# Fitting a minibinder to the strands and loops of a DUF1918 protein

This site on a DUF1918 domain-containing protein from Actinomycetes poses a mixed chemical problem. Nonpolar side chains on its strands lie beside proline-rich loops, with acidic and basic groups scattered around them. A binder has to cover the nonpolar surface while compensating any polar groups that it cuts off from water.

Target sequence: MHAVKGDRLVQHGRVVGEHDKVAEIVEVMGRDGSPPYRVRFEDGHEAVCSPGPDSEIRHREVQL

The starting design is a largely helical minibinder of 83 residues: SKLIPSEEEREFMNEVQFSGGWVAFDEKSPDVKIRKHVRFIVDRIRKELPPERQRRLLELFLQWYEENGFPAMAEALRREMAQ

A model of the two together, with the target as the first chain:
Amino acid sequence: MHAVKGDRLVQHGRVVGEHDKVAEIVEVMGRDGSPPYRVRFEDGHEAVCSPGPDSEIRHREVQL
Amino acid sequence: SKLIPSEEEREFMNEVQFSGGWVAFDEKSPDVKIRKHVRFIVDRIRKELPPERQRRLLELFLQWYEENGFPAMAEALRREMAQ
């Protein structure tokens, strides 16, 4: 599992009515795209996170 | 042998890893950053879980890192487990 700056760390909700948690990766802190990541949440809060069992990396798409 | 997390254990793993500890990182080395993040995870396990569940959660995290190709996180975790 690899990420670059600008990718999103997404944690899927597990219970009815729970939304996915999404954060933008602003720094890759491990080697070769590996965790941990410094992320920024939608409210501007930053934290150091790593992927859990219900997480995924969504790469930033390039559209033409 | 492969460990299978219960639903409660899976939820704890997700919460700890995504809630994120805020640690001041003034260090430039990836190895130091990895070690500090793993220390945060271990500290949460030891603070929040009863002693009889702590070892199992540490093993679940170790398996998770090894299966997902995070060898540096796995190594750091093994060092914390050995004290």

All structures and binding effects here are model predictions, and experiments might show otherwise. Each step applies its mutations to the running best. Mutations are always in the binder, and residues of the target are identified as such.

## Step 1

Arg10→Tyr/Met13→Gln/Lys33→Met is predicted to be severely damaging. In the starting design, Arg10 forms a salt bridge with target Asp54, Met13 rests on target Pro53, and Lys33 pairs with target Glu27. The variant cannot be placed reliably on the target, possibly because it gives up both positive charges. The starting design remains the running best.

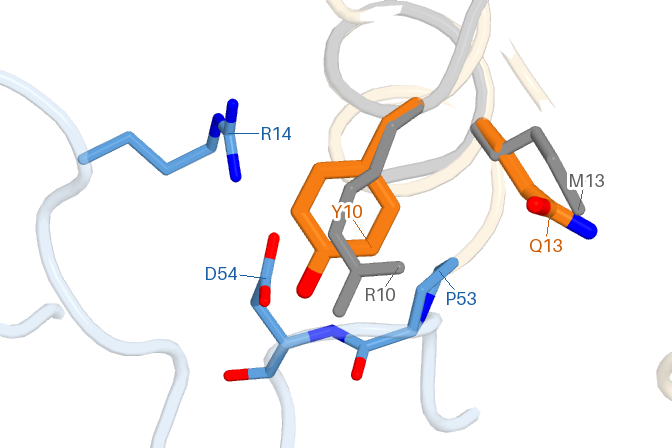
Arg10→Tyr/Met13→Gln overlaid on the earlier pose near target Arg14, Pro53 and Asp54, with old side chains gray, new ones orange and target residues blue. Throughout, dashed lines are the polar contacts of just the one model drawn; the text counts only contacts that most of the models share.

## Step 2

Phe18→Met/Ile34→Thr/Phe70→Tyr is predicted to be advantageous. Met18 keeps the packing against target Leu9, Gln11 and Phe41 but lets go of target Lys21 and Val22. Thr34 only grazes the loop that isoleucine leaned on, while Tyr70 retains the ring's contacts with target Met1, Pro35 and Pro51.

Elsewhere, binder Asn68 gains a backbone hydrogen bond with target Met1, and binder Gln17 loses a hydrogen bond to target Ser50. Flexible methionine may fit the strand surface more easily than a rigid ring, but no single mutation can take the credit. All three are carried forward.

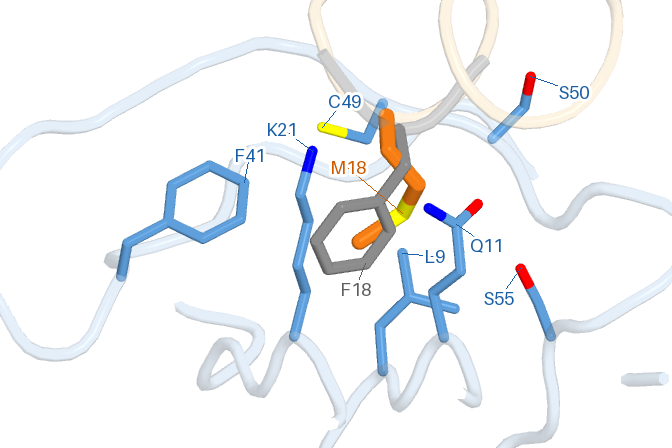
Phe18→Met beside target Leu9, Gln11, Lys21 and Phe41.

## Step 3

For Arg10→Gln/Asn14→Glu, the prediction is severely damaging. Both original side chains engage target Asp54, Arg10 through a salt bridge and Asn14 through hydrogen bonds. Removing the cation and bringing a carboxylate up to that acid probably turns attraction into repulsion, and no dependable binding mode emerges.

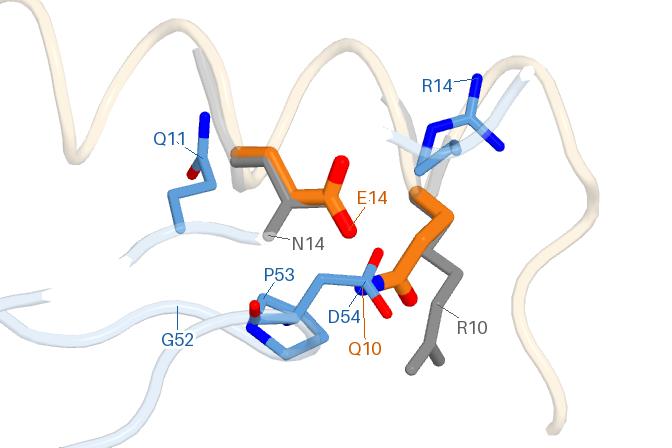
Arg10→Gln/Asn14→Glu overlaid on the earlier pose, with target Gln11, Arg14, Pro53 and Asp54.

## Step 4

Arg10→Glu/Met18→Glu/Tyr70→Lys is expected to be highly damaging. The variant's position on the target is uncertain, so only the old contacts offer clues. Glu10 would face the like charge of target Asp54, while Glu18 and Lys70 would bring charges onto the largely nonpolar patches that methionine and tyrosine cover.

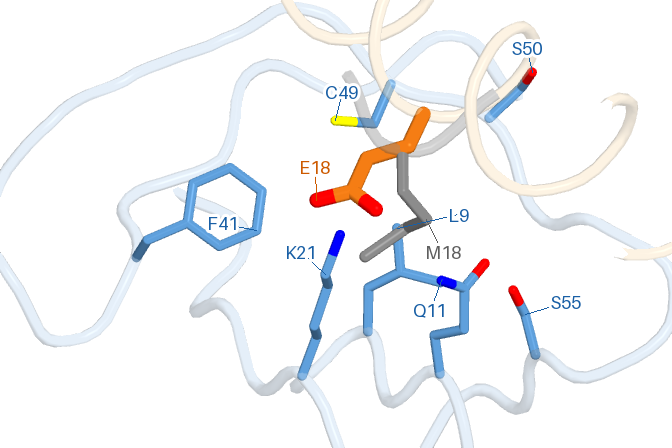
Met18→Glu superimposed on the earlier pose near target Leu9, Gln11 and Phe41.

## Step 5

The pair Met18→Asn/His37→Trp is predicted to be strongly damaging. Asn18 hydrogen-bonds to target Gln11 but abandons the packing against target Leu9 and Phe41. Trp37 preserves histidine's contacts with target Pro36, Val48 and Cys49 and its hydrogen bond to target Ser50. Lost nonpolar cover at position 18 is the more visible explanation, though the bulk of tryptophan may also carry a cost.

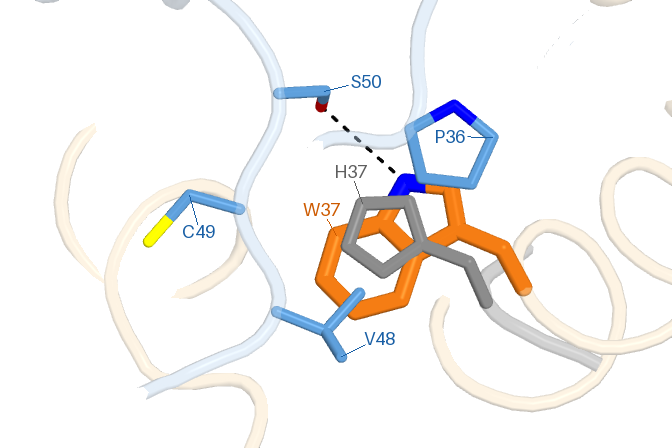
His37→Trp against target Pro36, Val48, Cys49 and Ser50.

## Step 6

Glu11→Ala/Gly20→Asn is predicted to be tolerated, with essentially no change. Position 11 only brushes target Arg14 with either side chain, and position 20 stays in marginal contact with target Ala47. Little is gained or lost at the interface, and the step 2 design remains the running best.

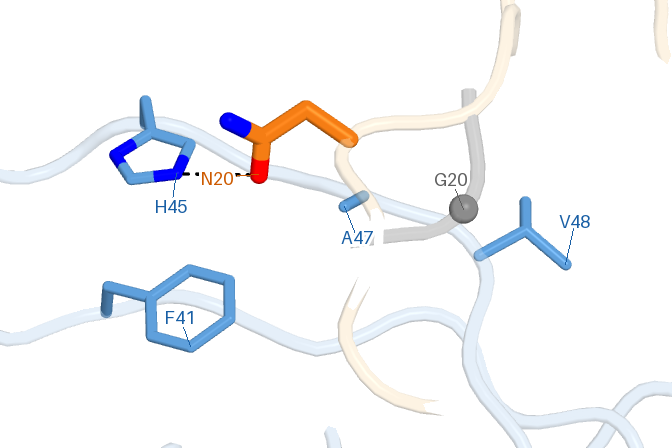
Gly20→Asn near target Phe41, His45, Ala47 and Val48.

## Step 7

Modelling finds Glu7→Asp/Arg10→Leu/Trp22→Gln severely damaging, and yields no trustworthy complex. Leucine cannot reproduce the salt bridge from Arg10 to target Asp54 or its hydrogen bond to the backbone of target Pro53. The shorter Asp7 may also struggle to reach target Arg14, the partner of Glu7. Trp22 has no lasting contact to lose in the running best.

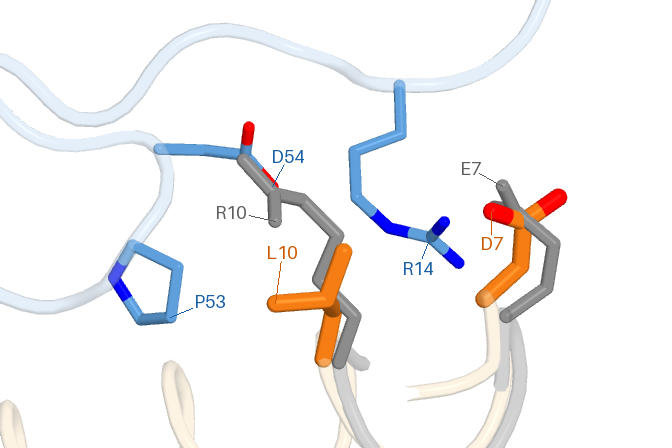
Glu7→Asp/Arg10→Leu overlaid on the earlier pose beside target Arg14, Pro53 and Asp54.

## Step 8

Met18→Phe/Phe25→Met/Trp64→Tyr is predicted to be very damaging. Trp64 lies along target Pro51, Gly52 and Pro53 and hydrogen-bonds to that loop's backbone, whereas Phe25 makes no stable contact. The variant has no reliable placement, although the starting design accommodates Phe18. The contacts do not reveal which mutation is responsible.

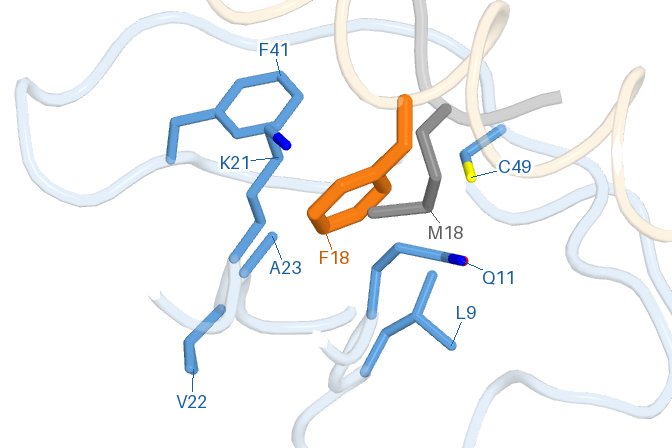
Met18→Phe among target Leu9, Gln11, Lys21, Val22 and Phe41.

## Step 9

Together, Glu7→Gln/Ala24→Ser/Asn68→His are predicted to be tolerated, leaving the design about level. Gln7 gives up the salt bridge to target Arg14, His68 loses the backbone hydrogen bond with target Met1, and position 24 stays off the interface. Binder Arg10 loses some packing but keeps its polar bonds. The lost contacts therefore appear dispensable here, but the mutations are not adopted.

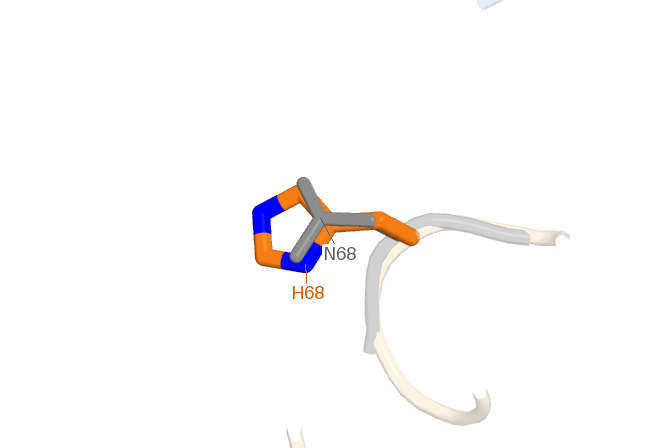
Asn68→His, with no target residue near enough to be drawn.

## Step 10

Pro5→Met/Trp22→Val/Val23→Glu comes out as advantageous in the prediction. Met5 reaches target Pro53, where proline made no steady contact. Val22 settles against target Arg38, Glu46, Ala47 and Val48, a surface that tryptophan did not hold, while Glu23 gives up its predecessor's packing on target Val48.

The binder loop seems to shift its grip from position 23 to 22, where a compact branched side chain may suit the strands. Met5 could matter as much. This variant becomes the running best.

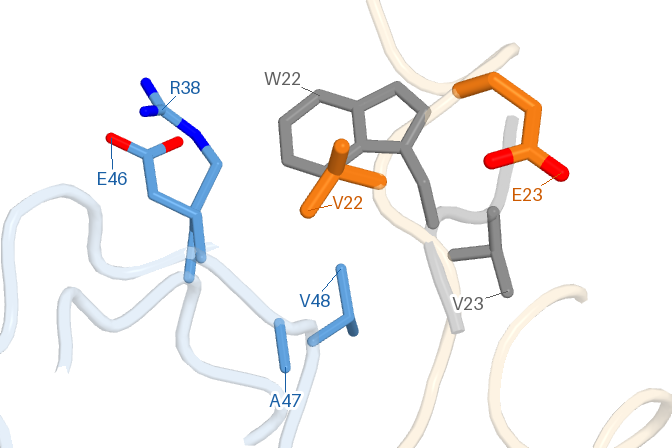
Trp22→Val/Val23→Glu beside target Arg38, Glu46, Ala47 and Val48.

## Step 11

Met13→Tyr/Asp31→Val/Met73→Gln is predicted to be severely damaging. Tyr13 still rests on target Pro53, but Val31 forfeits the salt bridge with target Arg31, and Gln73 trades packing on target Pro35 for a hydrogen bond to its backbone. Binder Arg10 and Asn14 also lose their hydrogen bonds to the target backbone, so the cost may be spread across the interface.

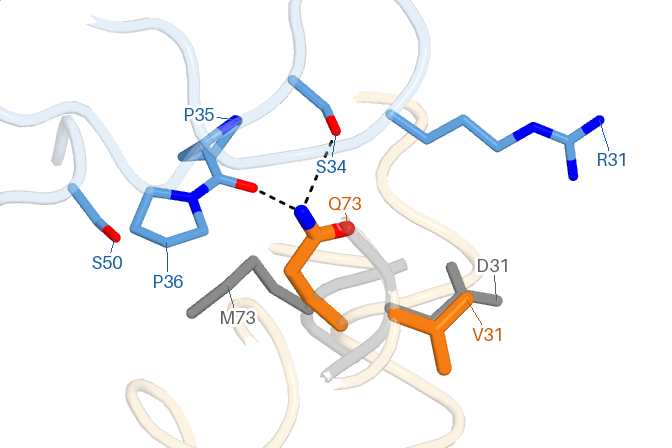
Asp31→Val/Met73→Gln with target Arg31, Pro35, Pro36 and Ser50.

## Step 12

The computed effect of Lys33→Val/Thr34→Ile/Trp64→Tyr is damaging. Val33 and Ile34 both lean on target Pro36, and Tyr64 maintains the contacts with target Pro51, Gly52 and Pro53. However, the salt bridge from Lys33 to target Glu27 disappears, and binder Val22 leaves target Arg38, Glu46 and Ala47. The new packing apparently fails to repay those losses.

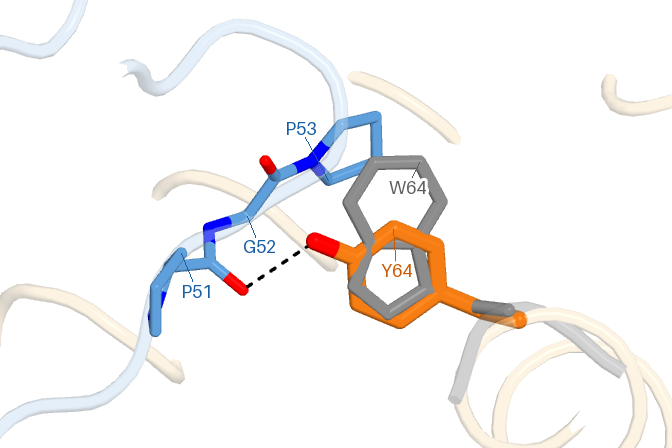
Trp64→Tyr alongside target Pro51, Gly52 and Pro53.

## Step 13

Gly21→Arg/Trp64→Gln is predicted to be advantageous. The local contacts do not explain why: Arg21 merely skims target Val48, as glycine did, and Gln64 surrenders the tryptophan's packing and its hydrogen bond to target Pro51.

The benefit may come from a small resettling of the binder. Its Asn14 now packs against target Pro53, its Gln17 regains a hydrogen bond to target Ser50, and its His37 packs against that serine, although its Tyr65 loses a hydrogen bond there. Both mutations join the running best.

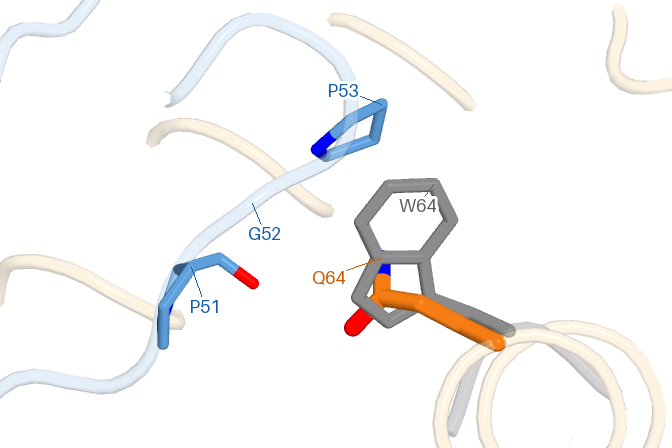
Trp64→Gln alongside target Pro51, Gly52 and Pro53.

## Step 14

With Val22→Ala/Ile41→Tyr, the predicted effect is damaging. Alanine loses valine's hold on target Arg38, Glu46 and Ala47, presumably because it is too short. Tyr41 adds hydrogen bonds to target Ser50, which isoleucine scarcely reached, and the backbone bond with target Val48 moves from binder Gly20 to Arg21. The added polar contacts do not seem to offset the lost packing.

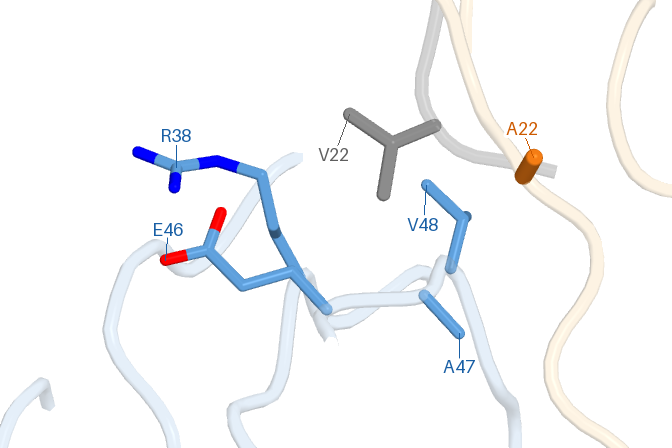
Val22→Ala facing target Arg38, Glu46, Ala47 and Val48.

## Step 15

Arg21→Gly/Val22→Leu/Thr34→Ile is predicted to be highly damaging, leaving no well-defined complex. Two mutations restore starting residues at positions that touch the target only lightly. The third puts a longer, differently branched side chain where Val22 meets the strands. A poor fit for leucine is plausible, but cannot be separated from the reversions.

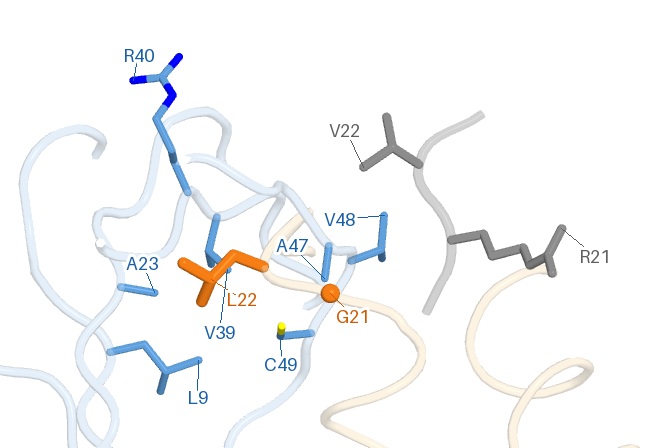
Arg21→Gly/Val22→Leu overlaid on the earlier pose near target Arg40, Ala47, Val48 and Cys49.

## Step 16

The model rates Glu7→Gln/Arg21→Phe/Asp31→Ser as severely damaging and cannot settle on a bound arrangement. The mutations remove the acids that pair with target Arg14 and Arg31. Since Gln7 is part of a tolerated variant in step 9, suspicion falls more on losing Asp31 or on placing an aromatic ring in the loop near target Val48.

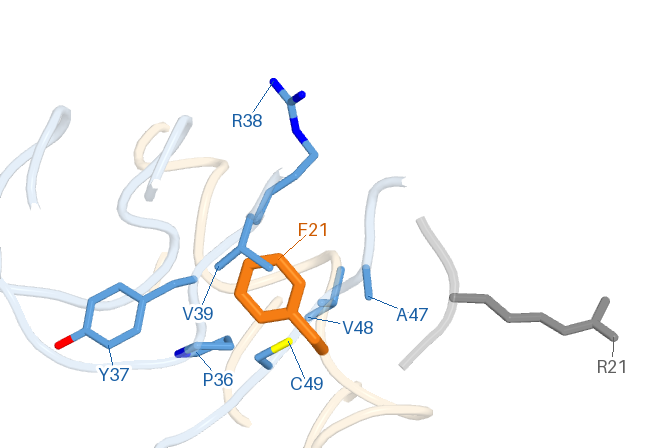
Arg21→Phe superimposed on the earlier pose near target Tyr37, Arg38, Ala47 and Val48.

## Step 17

Phe25→Arg/Asp31→Arg/Ile41→Val is expected to be strongly damaging. No reliable complex forms in the model, and repulsion is a likely reason, since an arginine replaces the acid that pairs with target Arg31. Phe25 and Ile41 have little or no target contact, but changing them could disturb the binder's own fold.

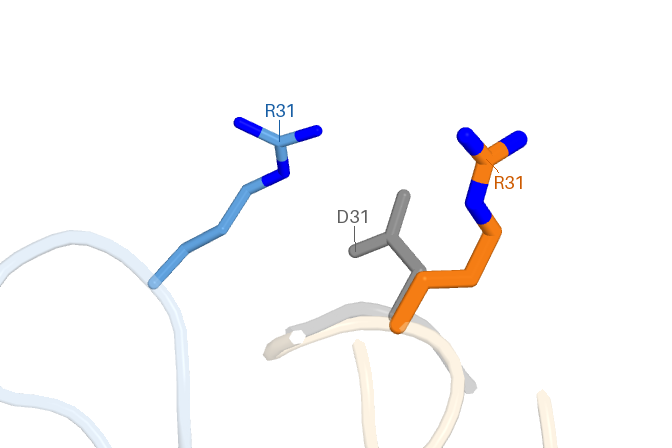
Binder Asp31→Arg overlaid on the earlier pose opposite target Arg31.

## Step 18

The prediction for Gln17→Ile/Val22→Phe/His37→Phe is severely damaging, with the binder's placement unresolved. The side chains of Gln17 and His37 both hydrogen-bond to target Ser50, which neither replacement can do. Phenylalanine may also be too large for the spot that Val22 occupies.

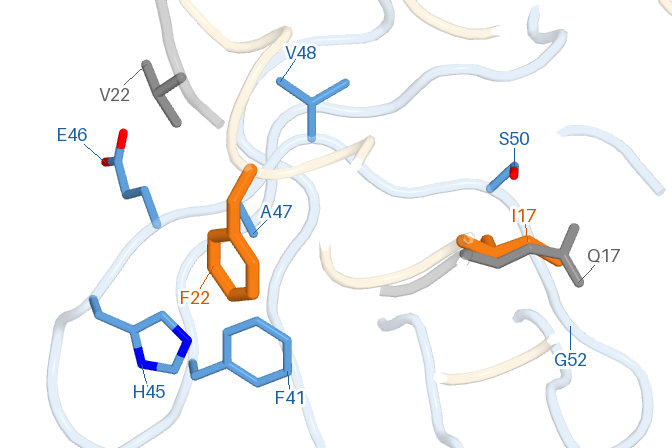
Gln17→Ile/Val22→Phe overlaid on the earlier pose with target Glu46, Ala47, Val48, Ser50 and Gly52.

## Step 19

Glu7→Gln/Arg10→Phe/Asn14→Ala is predicted to be damaging. Phe10 still lies against target Arg14 and Asp54, but the salt bridge and hydrogen bonds that Arg10 and Asn14 made to the target's Pro53–Asp54 segment are gone. Gln7 loses the pairing with target Arg14, and binder Met5 and Met13 come away from target Pro53. Aromatic packing seems an incomplete substitute for this polar network, and the running best is unchanged.

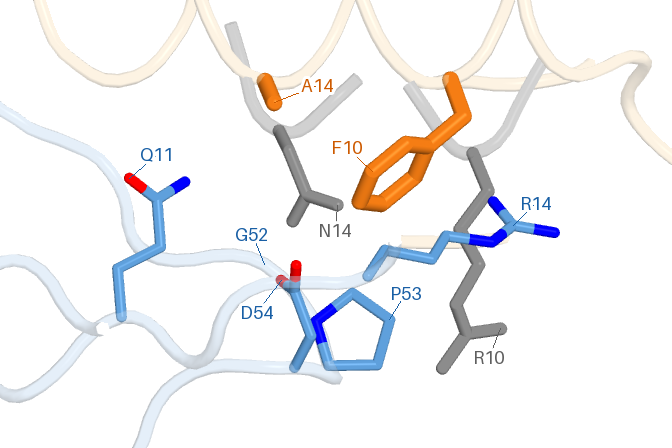
Arg10→Phe/Asn14→Ala beside target Gln11, Arg14, Pro53 and Asp54.

## The resulting design

The overall best is the step 13 design, which carries Pro5→Met/Phe18→Met/Gly21→Arg/Trp22→Val/Val23→Glu/Ile34→Thr/Trp64→Gln/Phe70→Tyr. This set is predicted to be highly advantageous relative to the start, and the interface is modelled with confidence.

Final sequence: SKLIMSEEEREFMNEVQMSGRVEAFDEKSPDVKTRKHVRFIVDRIRKELPPERQRRLLELFLQQYEENGYPAMAEALRREMAQ

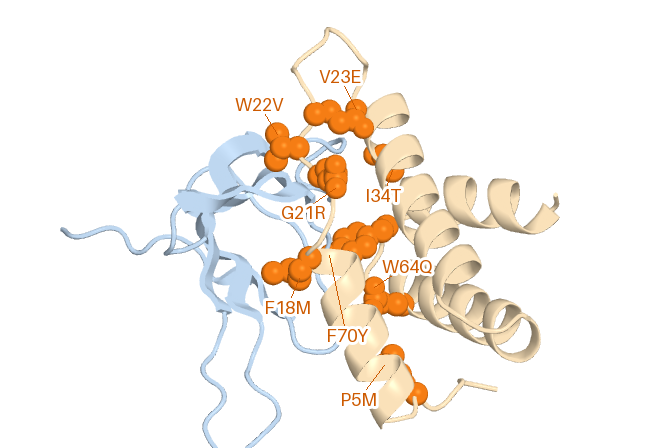
The whole final complex, with the target pale blue, the binder pale orange and side chains that differ from the start as orange spheres.

## What this target wants from a binder

The predictions favor a polar grip on the target loop from Ser50 to Asp54. Binder Arg10 and Asn14 supply a positive charge and hydrogen bonds to target Asp54, while binder Gln17 and His37 hydrogen-bond to target Ser50. On the second helix, the favored designs keep an acid at position 31 for target Arg31 and a base at position 33 for target Glu27. The salt bridge from binder Glu7 appears less important.

Around that grip, the predictions favor moderately sized nonpolar side chains: methionine at 18 over target Leu9 and Phe41, valine at 22 by target Ala47, methionines at 5 and 13 on target Pro53, and methionine at 73 on target Pro35. Binder Tyr70 adds an aromatic ring against target Pro35 and Pro51, whereas position 64 does not seem to need one.

The modelled results argue against removing Arg10 or Asp31, confronting target charges with like charges, making position 18 polar, changing the size of Val22, or stripping hydrogen-bonding groups from positions 17 and 37. Because every step combines mutations, each of these preferences is an inference from grouped changes.